# Redesigning a nanobody against a haloacid dehalogenase

The target is a haloacid dehalogenase from Chloroflexota.

Target sequence: MAIHAVIFDLGGTLIDWPDWDEDVLRRWGLSYDYLRAKAPDRDWPAKECYVDAMRGAELAHWQRVNTIQASATPEEVLQEGFQTLGCTVSDAELRIALDGYGQAVNGWAMVFPDAVPTLLSLRKQGYRIGLLSNTWWAAAWHNSDLATHGLDSLLDVVLYTSELPHSKPHPEVFRIVSKLLEVDPSECIMVGDRLVDDVSGALGAGMRGIWKKTPYPWPEPAHIQPTAIITHLAELLPLLETLNMQ

Starting nanobody, numbered sequentially rather than by an antibody scheme: QVQLVESGGGLVQAGGSLRLSCAASRRTFSRLLMAWFRQAPGKEREFVAKISSDGSSTTYGDSVKGRFTISRDNAEYLVYLQMDSLKPEDTAVYYCAATYGWIRGNRERQFDYWGQGTQVTVSS

Folding the sequences together gives this model.
């Protein structure tokens, strides 16, 4: 079956967050400063306690993604962090905390140099393009990054698992993206940096899967056989042309 | 499973206004891209408007742009279509529709959930 649609992961594939391990704690700290400034009438826990609780909630979310392919909204993640802190928050206070984090992470993402040129080339050749990202972040936060880096106008379908009942590699999320692209799964190829989430998830849904290798130490189970392996997005269009000649 | 129910249709004179509502039956409403479509007798179902899950992005069909406004109230699980400067050509059954995610396209088969429709008739 000829490939008519290409589906991309976001992080590690089209964009990256530099210095993640160092910066994520700092950005939670900035979100706390915003919360204190906007809701000063409340006696909030100490900054370091807040940062630890919220980071813990993030990590607990990723554990549930990894074990049961769960999804969560940003509201659910922050509520779990507040529960760890022993804080009951109003809807207004939760909105302020969400706004603080959204502002704190704004502008953090950097686009891979070949992302925009690759997407432009694919569109010129008539491929439909989807985005399928495991995330608990609000769509608006990622959409701001897409707009900043000129990616938003190049995508036909955008799917964030914070707005879905499941996360990759659950087959339903792949079937939803193929339906929205109006193609059969056999006409789709997924491109992502995670062999389990992206490649095995796509293969299990009847798609092809390209593993874009990155230096991050993601699990690499030997039984998962990607359709191809690339290290740069610029390799993608020639590869697709070769696959479609067969 | 999402159930969608439209209301507010009726008969209106050309140049008049009408507001359609769509009520959702599920708490997942706030995660959904919501849209209005319409189908005139003997014609294919036509895209009217869509609104992103958080309400920040709206898109309109060319024939209604500037006259119709889509909005949503996520707390009440409601989507609205305000229709102003109505024309006889706007006569149709109006359908509320929903799907997960965001799409550039506006095609009927991209939407998973549909209401039963409400009739709007615009007389000359």
């Amino acid at each position: 079956m000829a490939i008519h649609a290409v589906i991309f992961d976001l992080g590690g594939t089209l964009i990256d967050w530099p210095d993640w391990d160092e910066d994520v704690l700092r950005r939670w700290g900035l979100s706390y400063d915003y919360l204190r400034a906007k809701a000063p009438d409340r006696d909030w826990p100490a900054k370091e306690c807040y940062v630890d609780a919220m980071r813990g909630a993030e990590l607990a979310h990723w554990q549930r993604v990894n074990t049961i392919q769960a999804s969560a909204t940003p509201e659910e993640v922050l509520q779990e962090g507040f529960q760890t802190l022993g804080c009951t928050v109003s809807d207004a206070e939760l909105r302020i905390a969400l706004d603080g984090y959204g502002q704190a992470v704004n502008g953090w993402a950097m686009v891979f140099p070949d992302a925009v040129p690759t997407l432009l080339s694919l569109r010129k050749q008539g491929y439909r393009i989807g985005l399928l990202s495991n995330t608990w972040w609000a769509a608006a936060w990622h959409n701001s990054d897409l707009a900043t880096h000129g990616l938003d106008s190049l995508l036909d379908v955008v799917l964030y698992t914070s707005e879905l009942p499941h996360s990759k590699p659950h087959p339903e999320v792949f079937r939803i993206v193929s339906k929205l692209l109006e193609v059969d799964p056999s006409e789709c190829i997924m491109v992502g940096d995670r062999l389990v989430d992206d490649v095995s998830g796509a293969l299990g849904a009847g798609m092809r899967g390209i593993w874009k290798k990155t230096p991050y130490p993601w699990p690499e189970p030997a039984h998962i056989q990607p359709t191809a392996i690339i290290t740069h997005l610029a390799e993608l269009l020639p590869l697709l042309e070769t696959l479609n000649m067969q | 499973q999402v159930q969608l129910v439209e209301s507010g249709g009726g008969l209106v004179q050309a140049g008049g206004s009408l507001r359609l509502s769509c009520a959702a039956s599920r708490r997942t409403f706030s995660r959904l891209l919501m849209a209005w479509f319409r189908q005139a007798p003997g014609k294919e179902r036509e895209f009217v408007a869509k609104i992103s899950s958080d309400g920040s992005s709206t898109t309109y069909g060319d024939s209604v742009k500037g006259r119709f406004t889509i909005s949503r109230d996520n707390a009440e699980y409601l989507v609205y279509l305000q229709m102003d400067s109505l024309k006889p050509e706007d006569t149709a059954v109006y359908y509320c529709a929903a799907t997960y995610g965001w799409i550039r396209g506006n095609r009927e088969r991209q939407f998973d959930y549909w209401g039963q429709g409400t009739q709007v008739t615009v007389s000359s």

Every structure and outcome here is inferred from computational predictions, not measured.

## CDR3 and the flank of CDR2

Round 1 swaps the binder's isoleucine 103 to lysine, in CDR3. Honestly, the mutant looks like a large step backward in the prediction. Ile103 rests against the target's helical Leu180, whereas the lysine variant cannot be placed reliably. Presumably a long, charged side chain suits that nonpolar spot poorly. The starting design remains the incumbent, our best so far.

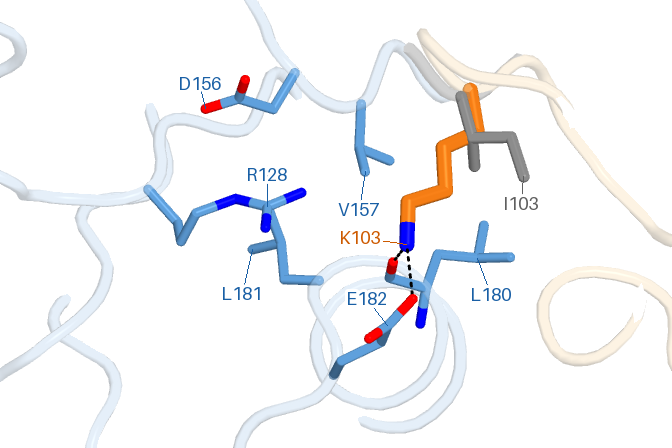
Isoleucine 103 to lysine, with the old side chain gray, the new one orange, and target residues including Val157, Leu180 and Glu182 blue. Each close-up shows one of several predicted models, with close polar atoms joined by dashes; only those that persist from model to model count as bonds in the text.

Round 2, arginine 107 to serine in CDR3 — predicted call: better. The arginine lies against the target's Glu182 and forms a salt bridge, which serine replaces with a hydrogen bond. The binder's Arg109 also pairs with Glu182, so a second bulky cation may be more burden than help. Ser107 carries forward.

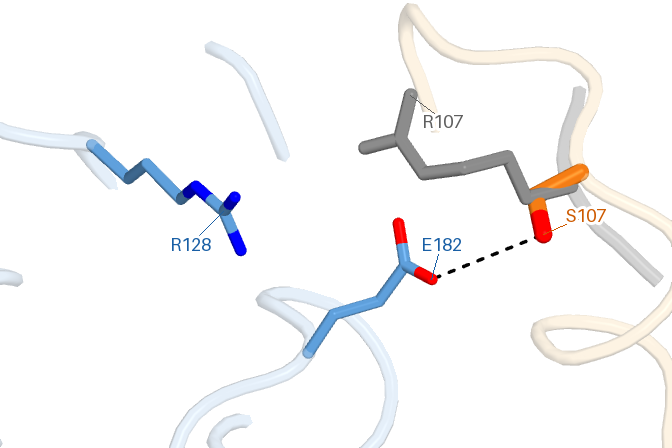
Arginine 107 to serine, with target Arg128 and Glu182.

In round 3, serine 57 to tryptophan within CDR2 is predicted to disfavor binding. Neither residue holds a steady contact with the target here, so the contacts don't explain the loss. The incumbent keeps serine.

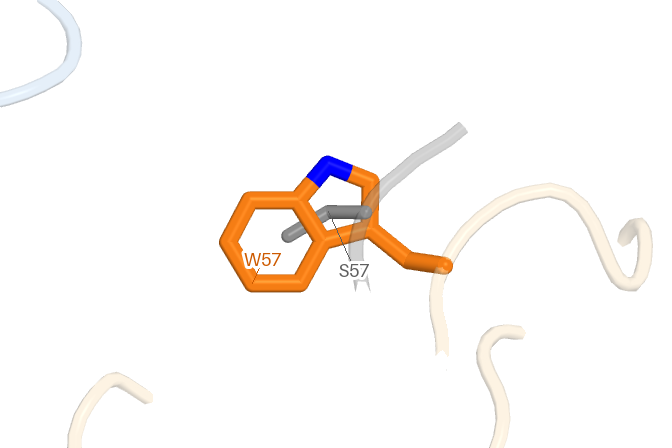
Serine 57 to tryptophan, with no target residue near enough to draw.

Round 4's variant, glycine 101 to tryptophan in CDR3, is expected to bind far worse. Gly101 just grazes the target's strand at Val158 and Leu159, and with tryptophan no convincing complex emerges. I suspect the loop passes too close to that strand to fit an indole ring. Glycine stays.

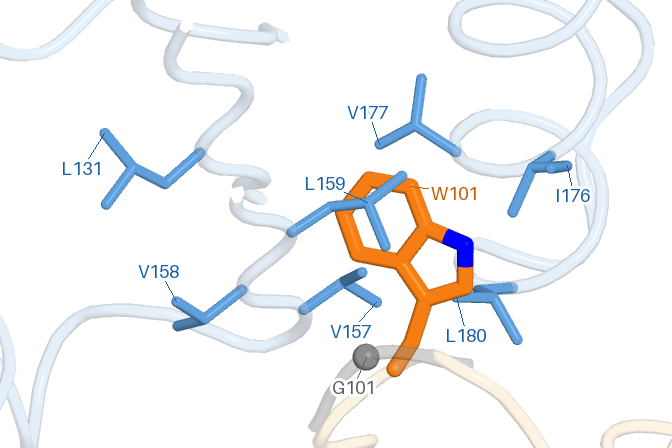
Glycine 101 to tryptophan, laid onto the earlier pose, with target residues including Val158, Leu159 and Leu180.

Round 5 takes aspartate 112 to asparagine in CDR3. Honestly, the modelled mutant looks like a wash. Packing and a salt bridge with the target's Lys179 give way to a hydrogen bond, suggesting that a neutral polar partner is enough. The incumbent retains Asp112.

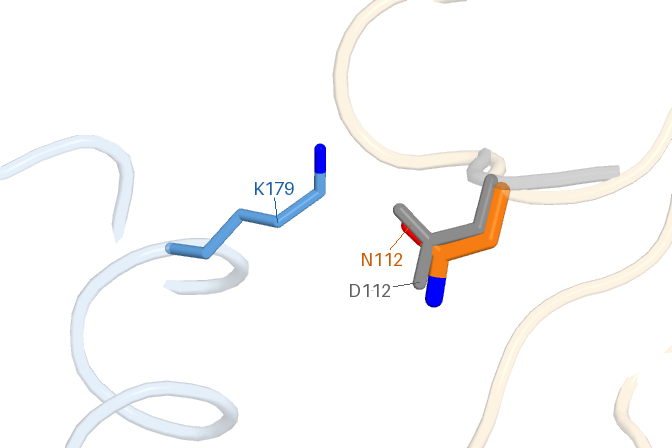
Aspartate 112 to asparagine, with target Lys179.

Round 6, isoleucine 103 to valine, arginine 104 to histidine and arginine 109 to leucine — predicted call: far worse. In the incumbent, Arg104 hydrogen-bonds to the target's backbone at Asp152, Ser153 and Leu155, despite the like charge of target Arg123 nearby. It also holds Asp156 through packing, a salt bridge and a main-chain hydrogen bond. Histidine, shorter and mostly neutral, probably cannot reproduce all that. But the Leu180 packing and Glu182 salt bridge are also at stake, and the variant has no dependable pose, so I can't single out one swap. All are dropped.

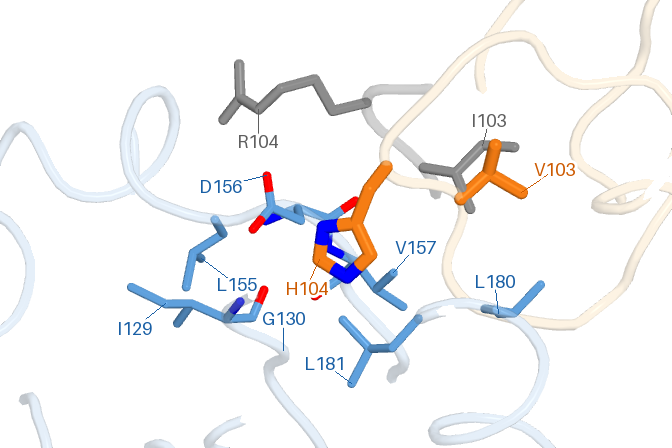
Arginine 104 to histidine and isoleucine 103 to valine, laid onto the earlier pose, with target Leu155, Asp156 and Leu180.

## CDR1 alongside CDR3

In round 7, arginine 31 to glycine in CDR1, with tyrosine 100 to phenylalanine and isoleucine 103 to threonine in CDR3, is predicted to favor binding. Arg31 leans on the target's Glu163, which glycine only brushes. Phe100 keeps the contact with target Leu164, and Thr103, branched like isoleucine, keeps that with Leu180. The binder's Trp102 gains packing against target Val157, so CDR3 may sit more snugly on the strand, though no one swap can claim the credit. All three enter the incumbent.

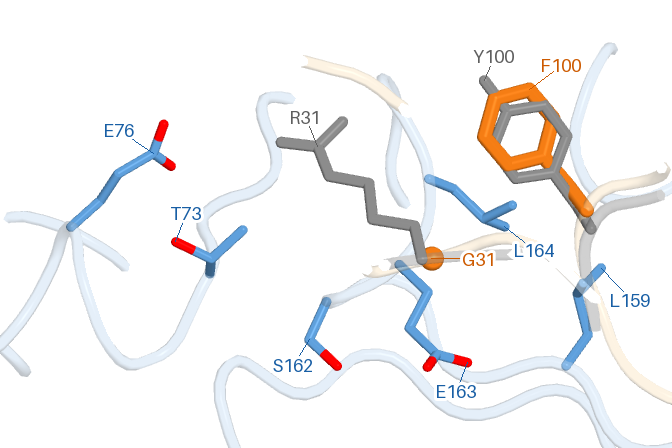
Tyrosine 100 to phenylalanine and arginine 31 to glycine, with target residues including Glu163 and Leu164.

Round 8's variant, glycine 31 to valine, threonine 103 to asparagine and arginine 104 to histidine, is expected to bind far worse. The old residues touch the target at Glu163, at Leu180 and around Asp156, respectively, while the variant has no clear docking position. His104 is shared with round 6, which makes it a suspect without isolating it. The incumbent stands.

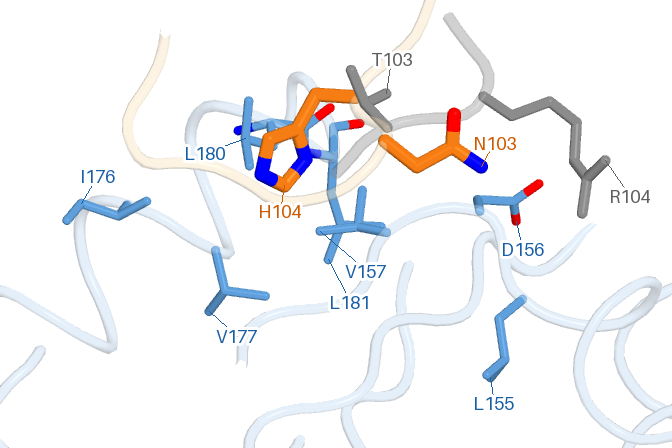
Arginine 104 to histidine and threonine 103 to asparagine, laid onto the earlier pose, with target Asp156, Val157 and Leu180.

Round 9 swaps asparagine 106 to threonine in CDR3. Honestly, the prediction looks like a draw. Neither side chain engages the target consistently, so there is probably little to gain or lose. Asn106 stays.

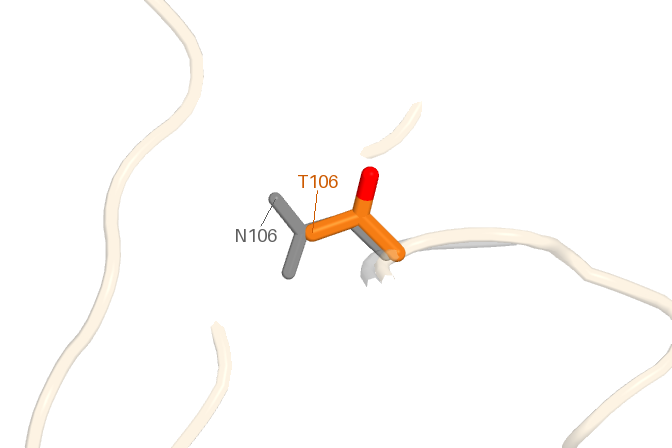
Asparagine 106 to threonine, with no target residue within drawing distance.

Round 10, serine 30 to asparagine, glycine 31 to tyrosine and arginine 104 to isoleucine — computed call: far worse. Ser30 and Gly31 only skim the target's Glu163, while Arg104 grips the loop around Asp156. No trustworthy complex survives the swaps. Isoleucine's side chain offers neither charge nor hydrogen bonds, a plausible cause, though added bulk in CDR1 could also contribute. Nothing is kept.

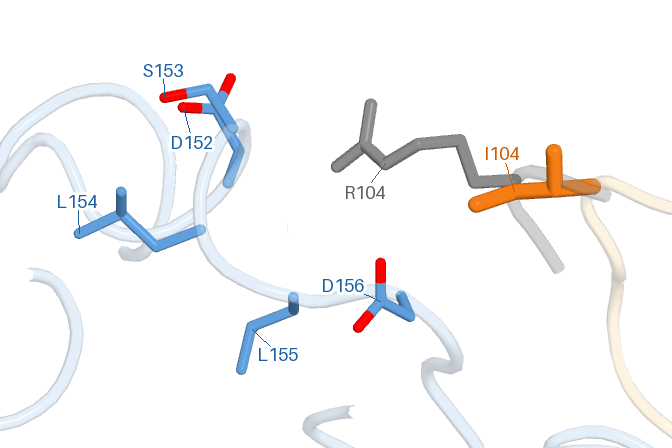
Arginine 104 to isoleucine, with target Asp152 through Asp156.

## Polar contacts across the loops

In round 11, aspartate 54 to isoleucine within CDR2 is predicted to strongly disfavor binding. Asp54 makes only glancing contact with the target's helical Ala140 and Asn143, yet the variant cannot be docked with confidence. Such light contacts hardly explain so large a loss. Perhaps aspartate supports the CDR2 turn, or isoleucine crowds the helix. Asp54 stays.

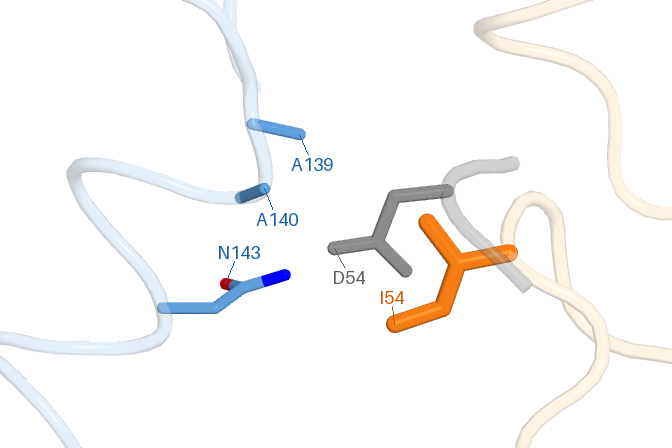
Aspartate 54 to isoleucine, with target Ala139, Ala140 and Asn143.

Round 12's variant, aspartate 112 to arginine, probably binds worse, going by the prediction. It gives up the target's Lys179 and forms a salt bridge with Glu172 instead. Since neutral asparagine is tolerated here, I read the penalty as coming from abandoning Lys179 or putting a positive charge beside it. The incumbent is unchanged.

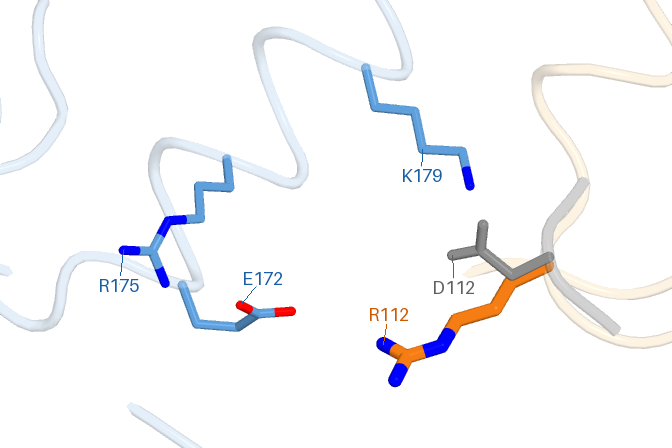
Aspartate 112 to arginine, with target Glu172, Arg175 and Lys179.

Round 13 combines glycine 31 to alanine, serine 53 to valine and arginine 109 to alanine. Honestly, this looks like a big predicted setback. Gly31 sits lightly by the target's Glu163, Ser53 hydrogen-bonds to it, and Arg109 pairs with Glu182. The variant finds no settled pose, possibly because both target carboxylates lose a partner, though the swaps can't be separated. None carries forward.

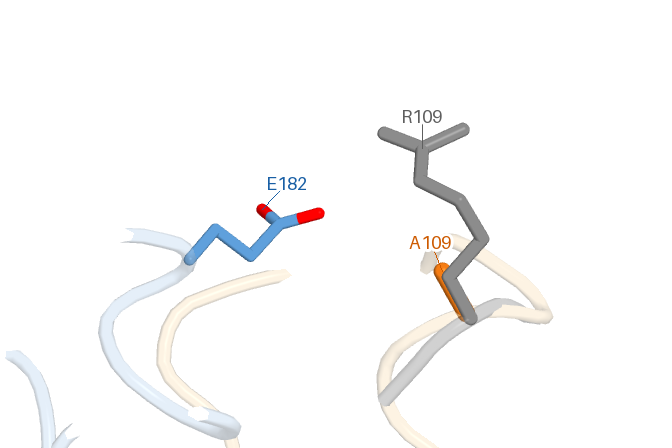
Arginine 109 to alanine, laid onto the earlier pose, with target Glu182.

Round 14, serine 30 to tyrosine, arginine 104 to asparagine and glutamine 110 to arginine — predicted call: far worse. Besides Ser30's light touch on Glu163 and the Arg104 network, this puts at risk Gln110's packing against target Leu180 and Glu182 and its hydrogen bond to the Leu180 backbone. The variant has no credible placement and is dropped. Asparagine may be too short to stand in for Arg104, but again that swap has company.

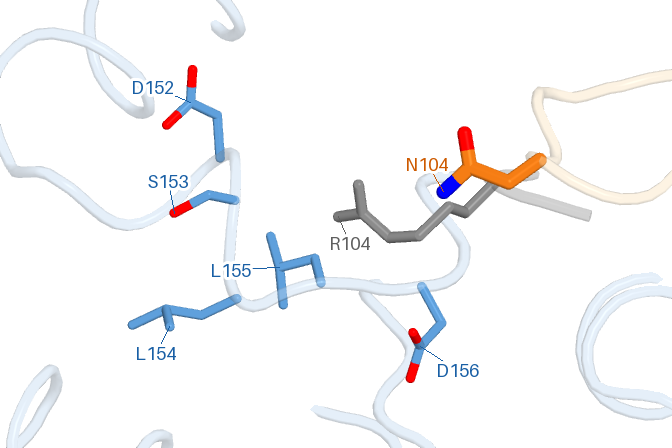
Arginine 104 to asparagine, with target Asp152 through Asp156.

## CDR2 and the sides of CDR3

In round 15, serine 57 to tryptophan, phenylalanine 100 to tyrosine and glutamine 110 to leucine together favor binding in the prediction. Where Ser57 has no stable partner, Trp57 lies across the target's Asn143, Leu146, Asp152 and Val158. Tyr100 keeps Leu164 and also reaches Ile176. Leu110 preserves the packing against Leu180 and Glu182 but loses the hydrogen bond to Leu180's backbone, while the binder's Thr103 gains one. Meanwhile Trp102 no longer packs against target Val157, nor Asp112 against Lys179.

The same tryptophan swap is unfavorable alone in round 3, so its value apparently depends on the surrounding sequence, perhaps through how the loops are seated. All three swaps join the incumbent.

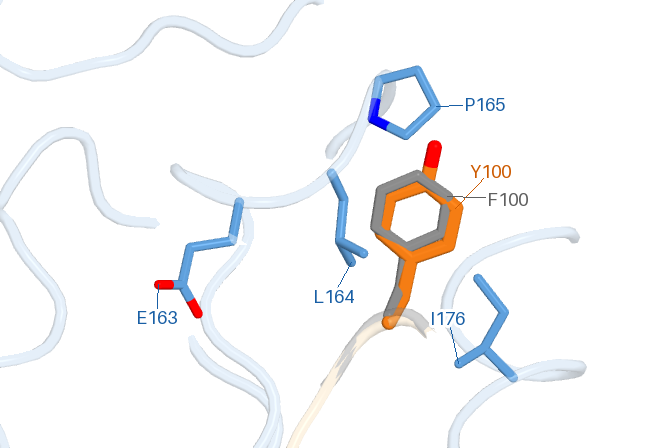
Phenylalanine 100 to tyrosine, with target Glu163, Leu164, Pro165 and Ile176.

Round 16's variant, serine 56 to asparagine, tryptophan 57 to phenylalanine and leucine 110 to arginine, is expected to bind far worse. Ser56 scarcely meets the target's Asn143, but Trp57 and Leu110 both supply packing, and the variant's position becomes uncertain. A smaller ring may cover the Leu146 patch less well, and arginine, also present in round 14, may sit badly against Leu180. Neither is tested alone, and the incumbent holds.

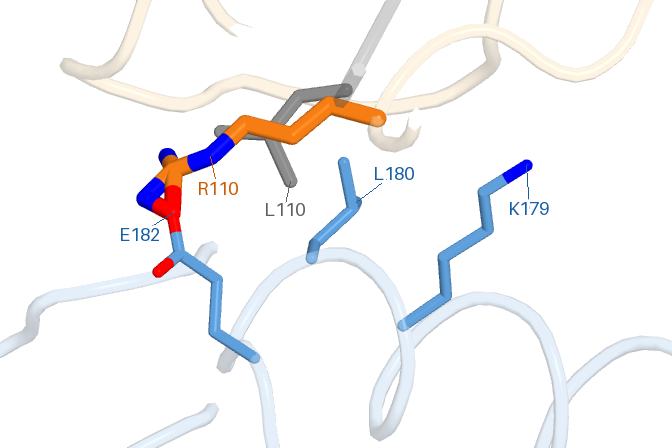
Leucine 110 to arginine, with target Lys179, Leu180 and Glu182.

Round 17 swaps serine 53 to threonine in CDR2. Honestly, the modelled mutant looks like a step backward. Threonine keeps the hydrogen bond to the target's Glu163 and even adds packing, so the contacts offer no clear reason. Its extra methyl may crowd the site. Ser53 stays.

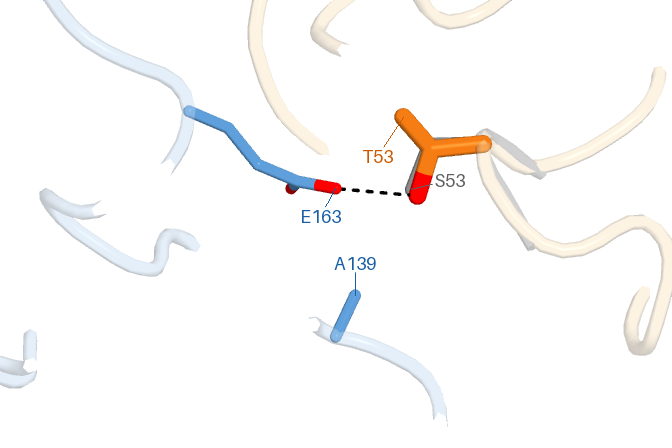
Serine 53 to threonine, with target Ala139 and Glu163.

## The whole interface

The best design is round 15's, predicted to be far better than the start and modelled with a confident interface. It carries arginine 31 to glycine, serine 57 to tryptophan, isoleucine 103 to threonine, arginine 107 to serine and glutamine 110 to leucine, with position 100 back at tyrosine.

Final sequence: QVQLVESGGGLVQAGGSLRLSCAASRRTFSGLLMAWFRQAPGKEREFVAKISSDGSWTTYGDSVKGRFTISRDNAEYLVYLQMDSLKPEDTAVYYCAATYGWTRGNSERLFDYWGQGTQVTVSS

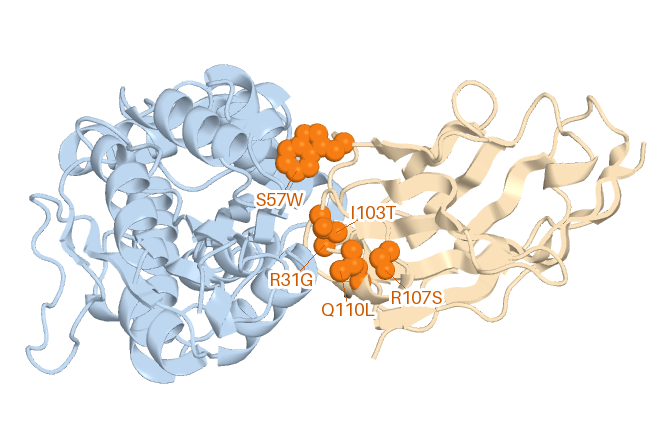
The final complex, with the target pale blue, the binder pale orange, and side chains that differ from the start as orange spheres.

The predictions favor a CDR3 laid along the target's strand, with Trp102 and Arg104 bonding main chain to main chain with Val158 and Asp156. They favor glycine at 101 and arginine at 104, although Arg104 is only ever replaced alongside other residues. Around this core they prefer uncharged packing groups: an aromatic at 100 against target Leu164, Thr103 and Leu110 against Leu180 and, in the final context, Trp57 over the Leu146 patch.

Among polar contacts, the favored design pairs binder Ser53 with target Glu163, Asp54 with Asn143, Arg109 with Glu182, and Asp112 with Lys179, where asparagine does about as well. At 107, serine is preferred to arginine.

The predictions argue against lysine at 103, arginine at 112, great bulk at 101, isoleucine at 54 and branching at 53. Less certainly, since it only appears in combinations, they also argue against arginine at 110.